Researcher: The target is the SET domain of the human histone-lysine N-methyltransferase SETD2: ADVEVILTEKKGWGLRAAKDLPSNTFVLEYCGEVLDHKEFKARVKEYARNKNIHYYFMALKNDEIIDATQKGNCSRFMNHSCEPNCETQKWTVNGQLRVGFFTTKLVPSGSELTFDYQ

The starting design is an 89-residue minibinder: MKISIYLIRKKNGKYKIDVIVRDGKDVQTMTINADDEEQMYTINKLVLEALKGEEIEIIAINIAEGEMEKKFKELAKEFGVPLIIIREN

Co-folded model of the target and the binder:
């Protein structure tokens, strides 16, 4: 694989490049569970009772919401940076919105992969 | 438990909703990223519906004045929860 999950000294878990990644390289699909409104409400109710956990969702068009917490891939470990080396891109396959992370510059092997959560 | 819903317009023009649940010493957070105020309104409504009956407050940070502010106020009133609006200069 082109990426590795690592334990960082300052921020807990993170991702790093396992080899040099040229600019505009597909890193990972942001694979969370896609929820409708009813499912989202059920998850909010469930998650409200779990202790000391931080849950992450992304609102999509057409009333879909991605829950990245329980069934996503290792992209959930990608940390924030104000000067990121990755960005999200969205595309549609058979009417389904997909989100992927792409590099925006050359990322040397061993460097942490980051994006701007904000 | 006590719930604070933060409705945040970020400086970069994007939006997020932070739902902070406090239960004694325990705290958990749900963060929902959104692209516009309509999505933020929809998420706020869904969270209020999901957690109806709990002690809830809403804190809106830098939301736009006008129609959307009115909609957020109406929604908070519908659910009987306080809404606090904070705007930075």
């Amino acid at each position: 694989a082109d990426v590795e999950v690592i334990l960082t000294e300052k921020k807990g878990w993170g991702l790093r490049a396992a080899k040099d990644l040229p600019s505009n390289t597909f890193v990972l699909e942001y694979c969370g569970e896609v929820l409708d409104h009813k499912e989202f409400k059920a998850r909010v109710k469930e998650y409200a009772r779990n202790k000391n956990i931080h849950y992450y969702f992304m609102a999509l068009k057409n009333d879909e919401i991605i829950d990245a917490t329980q069934k996503g891939n290792c992209s959930r470990f990608m940390n924030h940076s104000c000067e990121p080396n990755c960005e999200t891109q969205k595309w549609t396959v058979n009417g389904q919105l997909r989100v992927g992370f792409f590099t925006t510059k050359l990322v040397p092997s061993g460097s942490e992969l980051t994006f701007d959560y904000q | 438990m006590k719930i604070s819903i933060y409705l945040i317009r970020k400086k970069n023009g994007k939006y997020k909703i932070d739902v902070i649940v406090r239960d004694g010493k325990d705290v958990q957070t749900m963060t929902i990223n959104a692209d516009d105020e309509e999505q933020m309104y929809t998420i706020n409504k869904l969270v209020l519906e999901a957690l109806k009956g709990e002690e809830i407050e809403i804190i809106a940070i830098n939301i736009a004045e006008g129609e959307m502010e009115k909609k957020f106020k109406e929604l908070a009133k519908e659910f009987g929860v306080p809404l606090i609006i904070i705007r930075e200069n």

Where does it sit?

Modeller: Its third strand pairs, backbone to backbone, with the target segment from Asn52 to Ala59. Its first helix lies against a target helix bearing His37, Phe40, Lys41 and Val44, and acidic binder residues meet target lysines around the edges. All structures and binding effects here are predictions, not experimental observations.

Researcher: Taking this binder as the parent, what does Lys10Leu + Glu37Leu do?

Modeller: The mutant ranks slightly better and becomes the parent. Leu10 still rests against target Gln118 but lacks the lysine's hydrogen bond to that residue's backbone. Binder position 37 has no lasting contact before or after. The contacts do not explain the gain, and neither mutation can be credited alone.

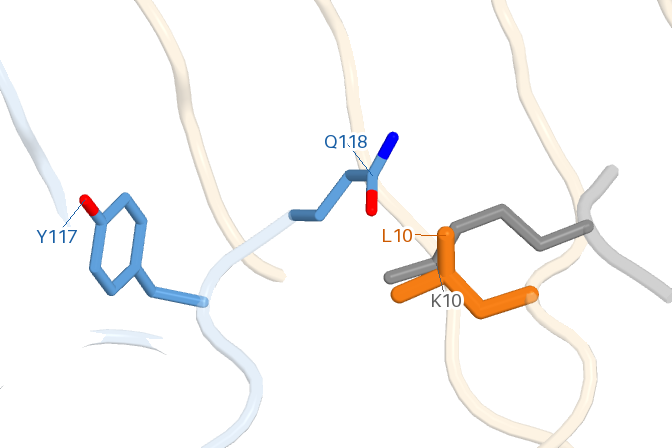
Lys10Leu is shown with the old side chain in gray, the new one in orange, and target Tyr117 and Gln118 in blue. Only one of the repeated predictions is pictured each time, with dashes for its possible hydrogen bonds; the text follows the consensus of the predictions, so the two can differ.

Researcher: What about Asn33Leu?

Modeller: Computed binding goes up slightly, and the mutation is kept. This third-strand position retains its backbone hydrogen bonds to target Phe57 and Ala59, while leucine adds contact with target Tyr117. A nonpolar side chain meeting an aromatic ring may account for the small gain in this parent.

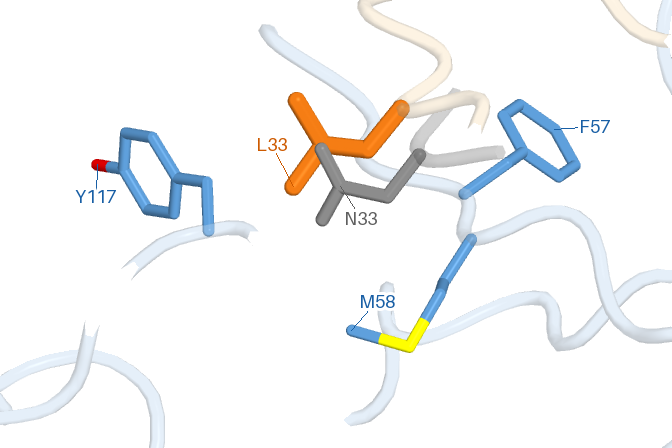
Asn33Leu is shown with target Phe57, Met58 and Tyr117.

Researcher: And Lys14Gln + Thr29Trp + Gln39Phe?

Modeller: That mutant ranks worse, so the parent stays. In the parent, Thr29 pairs with the target strand and lies against its His54, Gln39 hydrogen-bonds to the backbone of target Leu60, and Lys14 has no consistent partner. The mutant cannot be placed reliably on the target, so crowding by the new rings is only a guess.

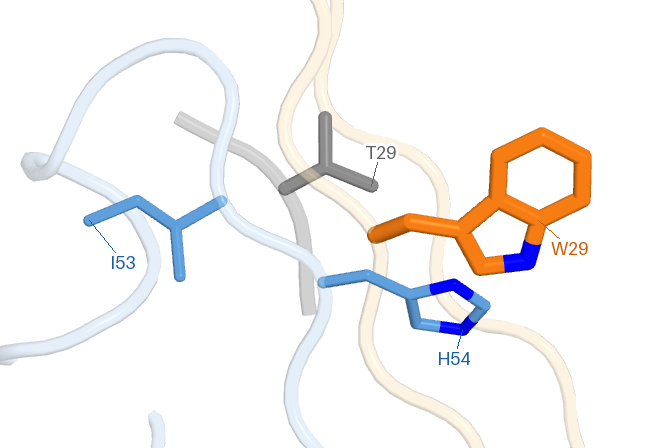
Thr29Trp appears with target Ile53 and His54.

Researcher: How does Ile32Val fare?

Modeller: Predicted affinity is about the same, and isoleucine stays. Both side chains reach from the third strand to target Phe40 and Phe57. Valine is smaller but also nonpolar and beta-branched, which apparently suffices for this aromatic patch.

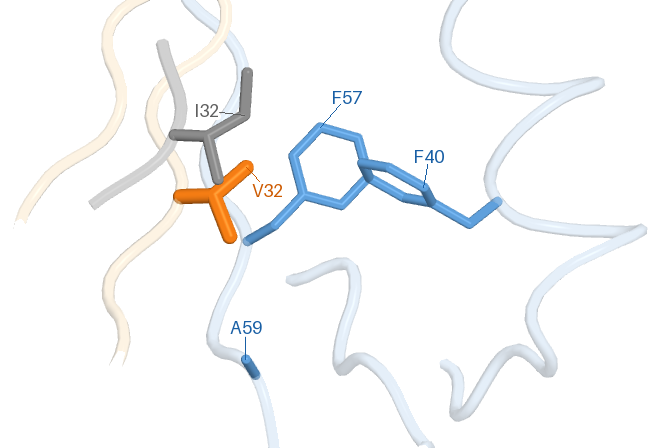
Ile32Val is drawn with target Phe40, Phe57 and Ala59.

Researcher: What happens with Gln28Thr?

Modeller: It is predicted to boost binding and joins the parent. Early in the third strand, glutamine hydrogen-bonds to the backbone of target Ala48 and touches target Ala48, Asn50 and Lys51. Threonine instead bonds to the target backbone at Asn50 and Asn52 and nestles against target Tyr55. Its short reach and preference for strands probably suit the spot where pairing begins. Elsewhere, binder Lys14 gains a hydrogen bond to target Thr88.

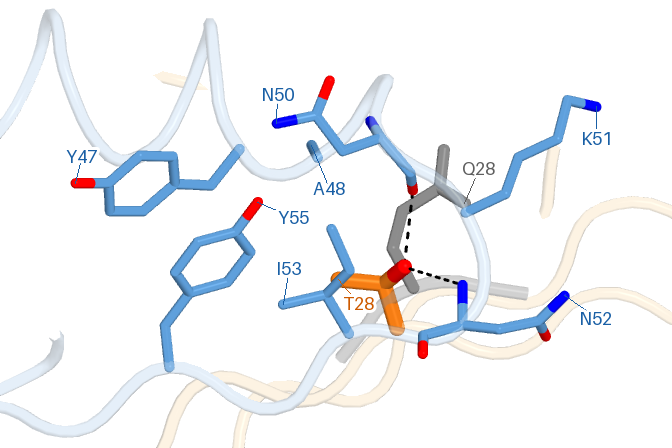
Gln28Thr is shown among target Tyr47, Ala48, Asn50, Lys51, Asn52, Ile53 and Tyr55.

Researcher: What about Lys16Gln + Glu54Trp?

Modeller: Predicted affinity decreases, and neither is kept. Trp54, in a binder loop, finds new contact with target Ala48 and Arg49, but second-strand position 16 loses its hydrogen bond to target Gln118. The salt bridge from binder Asp26 to target Lys51 also disappears. The losses may outweigh the added packing, though the two mutations cannot be separated.

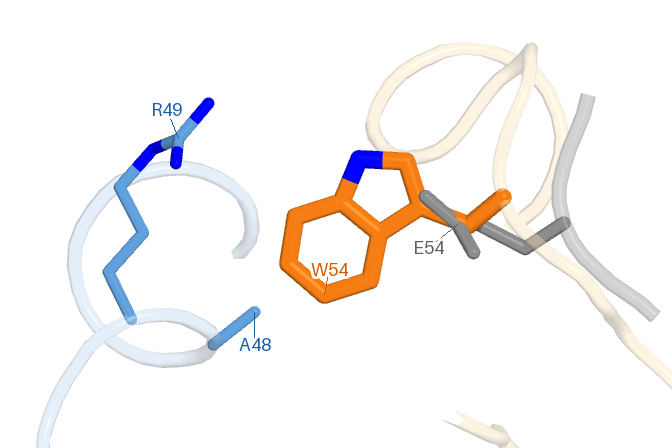
Glu54Trp appears with target Ala48 and Arg49.

Researcher: And Asp26Asn?

Modeller: Computed binding hardly moves, so aspartate remains. At the start of the third strand, asparagine gives up the salt bridge to target Lys51 but still touches it and still hydrogen-bonds to target Asn52. The charge therefore seems dispensable, which also makes that bridge an unlikely explanation for the previous result.

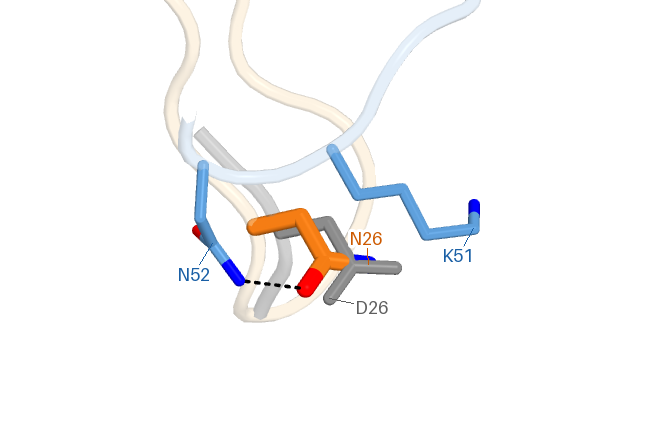
Asp26Asn is drawn with target Lys51 and Asn52.

Researcher: What does Gln39Glu do?

Modeller: It is computed to be slightly unfavorable and is dropped. This first-helix residue trades its hydrogen bond to the backbone of target Leu60 for salt bridges with target Lys61 and Lys90. Glutamate lacks the amide's donor group and is costlier to strip of water, so the charge pairs may not quite repay the exchange.

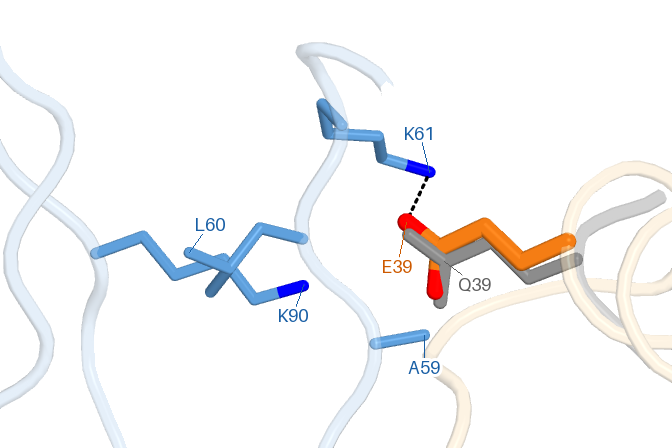
Gln39Glu is shown with target Ala59, Leu60, Lys61 and Lys90.

Researcher: How about Asn12Arg + Met30Trp + Leu33Tyr?

Modeller: This mutant ranks far worse, and the parent stands. The parent's Met30 nests among target Val44, Tyr47, Ala48, Tyr55 and Phe57, its Leu33 touches target Met58, and its Asn12 only grazes target Asp116. Tryptophan may overfill a site that suits flexible methionine, but with three mutations and no trustworthy bound structure, the cause is uncertain.

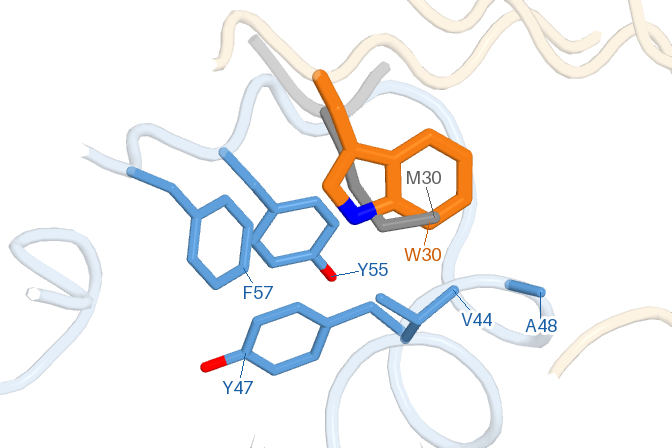
Met30Trp appears among target Val44, Tyr47, Ala48, Tyr55 and Phe57.

Researcher: And Thr28Gln + Leu33Asn + Ala34Leu?

Modeller: Computed binding goes down, so none is kept. Along the third strand, Gln28 loses threonine's contacts with target Asn52 and Tyr55, Asn33 loses contact with target Met58, and Leu34, like alanine, only brushes target Ala59. Undoing the favorable Thr28 is a plausible cause, though it is not isolated here.

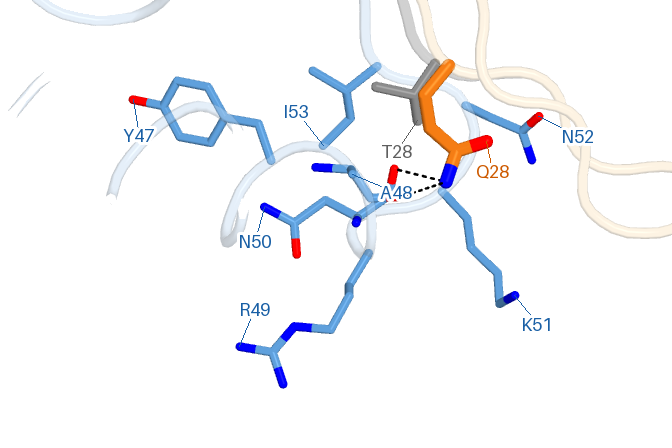
Thr28Gln is drawn with the target stretch from Tyr47 to Ile53.

Researcher: What comes of Thr29Ile + Gln39Glu?

Modeller: The mutant ranks about level with the parent, which stays. Ile29 preserves the strand pairing and the contact with target His54, while Glu39 again bridges to target Lys61 and Lys90. Binder Asp35 and Asp36 also gain salt bridges to that Lys61. Gln39Glu alone is slightly unfavorable, but so small a difference hardly establishes a benefit from isoleucine.

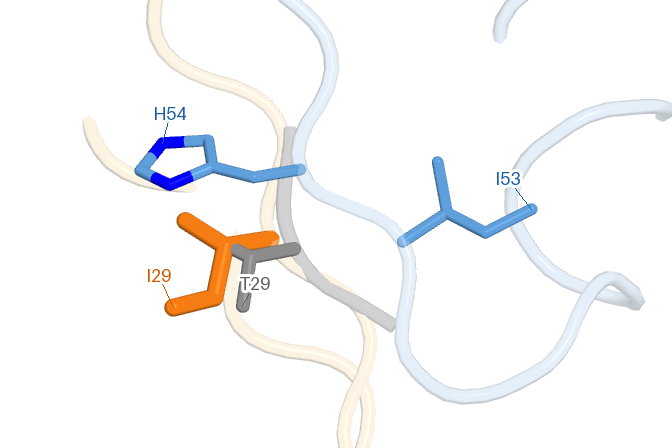
Thr29Ile is shown with target Ile53 and His54.

Researcher: What about Leu33Asn + Ala34Met + Ile58Asp?

Modeller: Predicted affinity increases, and all three pass into the parent. Asn33 keeps the backbone pairing but gives up target Met58, Met34 scarcely reaches target Ala59, and fourth-strand position 58 has no stable target contact either way. Binder Thr31 gains contact with target Tyr56, but that also occurs in mutants that do not improve. The contacts leave this gain unexplained.

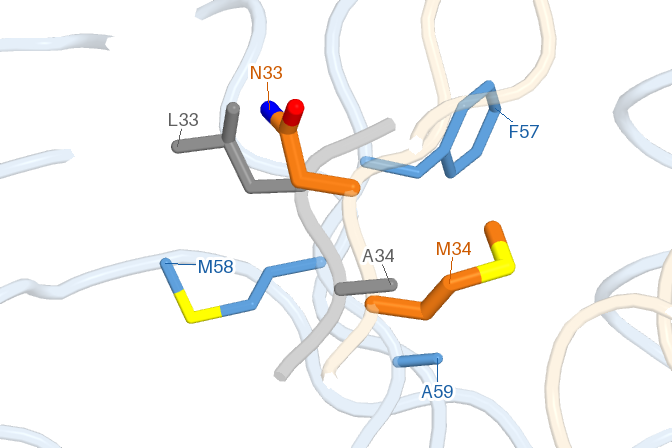
Leu33Asn and Ala34Met appear with target Phe57, Met58 and Ala59.

Researcher: How does Asp26Glu + Asn33Ile + Leu46Asn fare?

Modeller: It is predicted to diminish binding and is set aside. On the first helix, Leu46 lies against target His37, Phe40 and Lys41, whereas asparagine loses the histidine and puts a polar amide beside the phenylalanine. Binder Glu26 keeps the salt bridge to target Lys51 but loses the hydrogen bond to target Asn52, and binder Ile33 preserves the pairing. Poorer nonpolar packing at position 46 is a reasonable suspect, although the others may contribute.

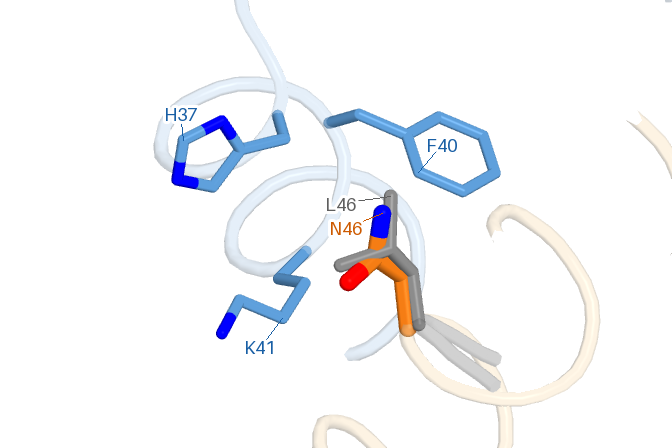
Leu46Asn is drawn with target His37, Phe40 and Lys41.

Researcher: And Asp26Asn + Asn33Leu?

Modeller: Computed binding is essentially unchanged, and the parent stays. Binder Asn26 again lacks the salt bridge, while binder Leu33 adds contacts with target Met58, Phe115 and Tyr117. Leucine's earlier slight advantage does not show in this combination, so more contact need not mean better predicted binding.

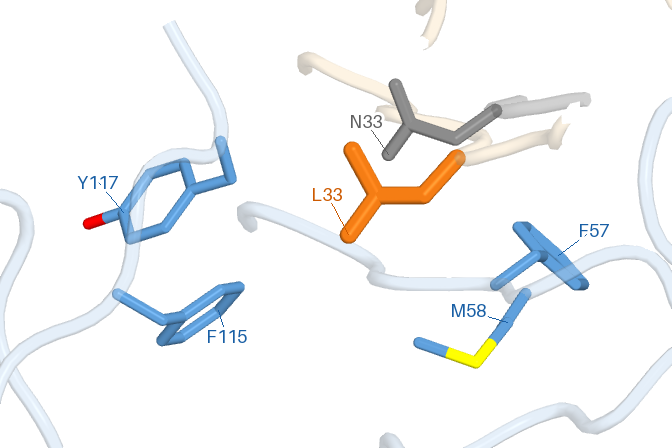
Asn33Leu is shown with target Phe57, Met58, Phe115 and Tyr117.

Researcher: What does Thr29Tyr + Asp36Lys do?

Modeller: The pair is computed to be unfavorable and is not kept. Binder Tyr29 maintains the pairing and the contact with target His54. In the binder's loop, Lys36 loses aspartate's salt bridge to target Lys61, and neighboring Asp35 loses its own to target Lys90. A positive charge near these lysines may be repelled, though a cost from the bulky tyrosine is also possible.

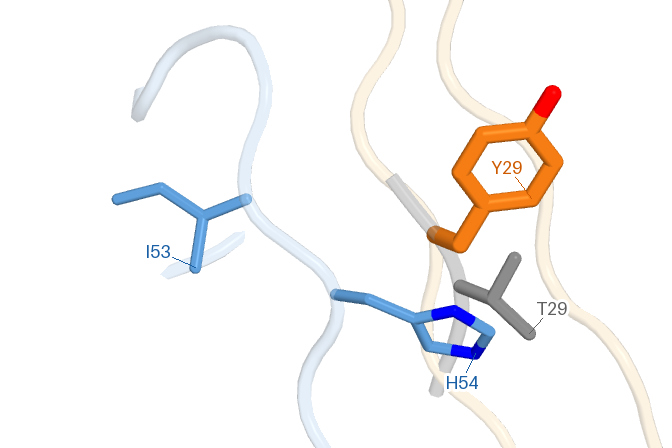
Thr29Tyr appears with target Ile53 and His54.

Researcher: And Thr29Ile by itself?

Modeller: Predicted affinity stays about the same, so threonine remains. Isoleucine keeps the backbone bonds to target Ile53 and Tyr55 and still lies against target His54, suggesting that the hydroxyl is unnecessary. The bridge from binder Asp35 to target Lys90 disappears here too, without evident cost.

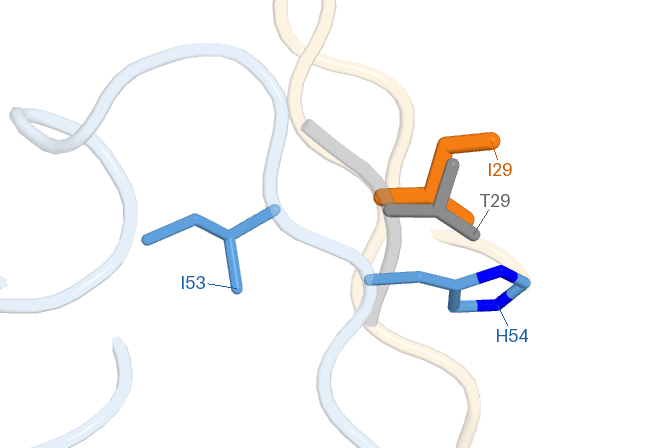
Thr29Ile is drawn beside target Ile53 and His54.

Researcher: Which design comes out best overall?

Modeller: The one carrying Lys10Leu + Gln28Thr + Ala34Met + Glu37Leu + Ile58Asp, with position 33 back at asparagine. It ranks far better than the start, and its interface is predicted with moderate confidence.

Its sequence is: MKISIYLIRLKNGKYKIDVIVRDGKDVTTMTINMDDLEQMYTINKLVLEALKGEEIEDIAINIAEGEMEKKFKELAKEFGVPLIIIREN

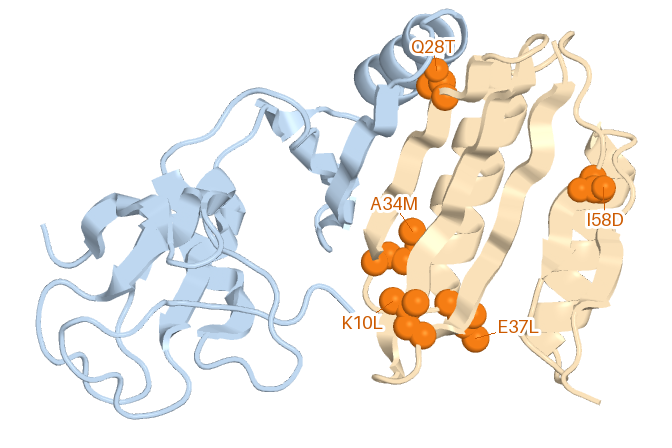
The whole final complex has the target in pale blue, the binder in pale orange, and side chains that differ from the start as orange spheres.

Researcher: So what does this target want from a binder?

Modeller: The predictions favor a strand, binder residues 27 to 33, paired with target Asn52 to Ala59. On that strand, they prefer the short, polar threonine at 28, the clearest gain from a single mutation. Methionine at 30 fills a largely aromatic hollow, and isoleucine or valine at 32 covers target Phe40 and Phe57. Binder position 29 accepts threonine or isoleucine, threonine at 31 hydrogen-bonds to target His54, and 33 takes asparagine or leucine.

On the binder's helix, the favored design keeps nonpolar Ile43, Leu46, Val47, Ala50 and Leu51 over the patch around target Phe40 and Val44, with glutamine slightly preferred to glutamate at 39. An acidic binder loop faces target Lys61 and Lys90, though extra salt bridges bring no computed gain, and the charge at binder position 26 appears optional.

The predictions lean against large aromatics at binder positions 29 and 30, a polar residue at 46 and a positive charge at 36. Each of these cautions is an inference from mutants with several changes.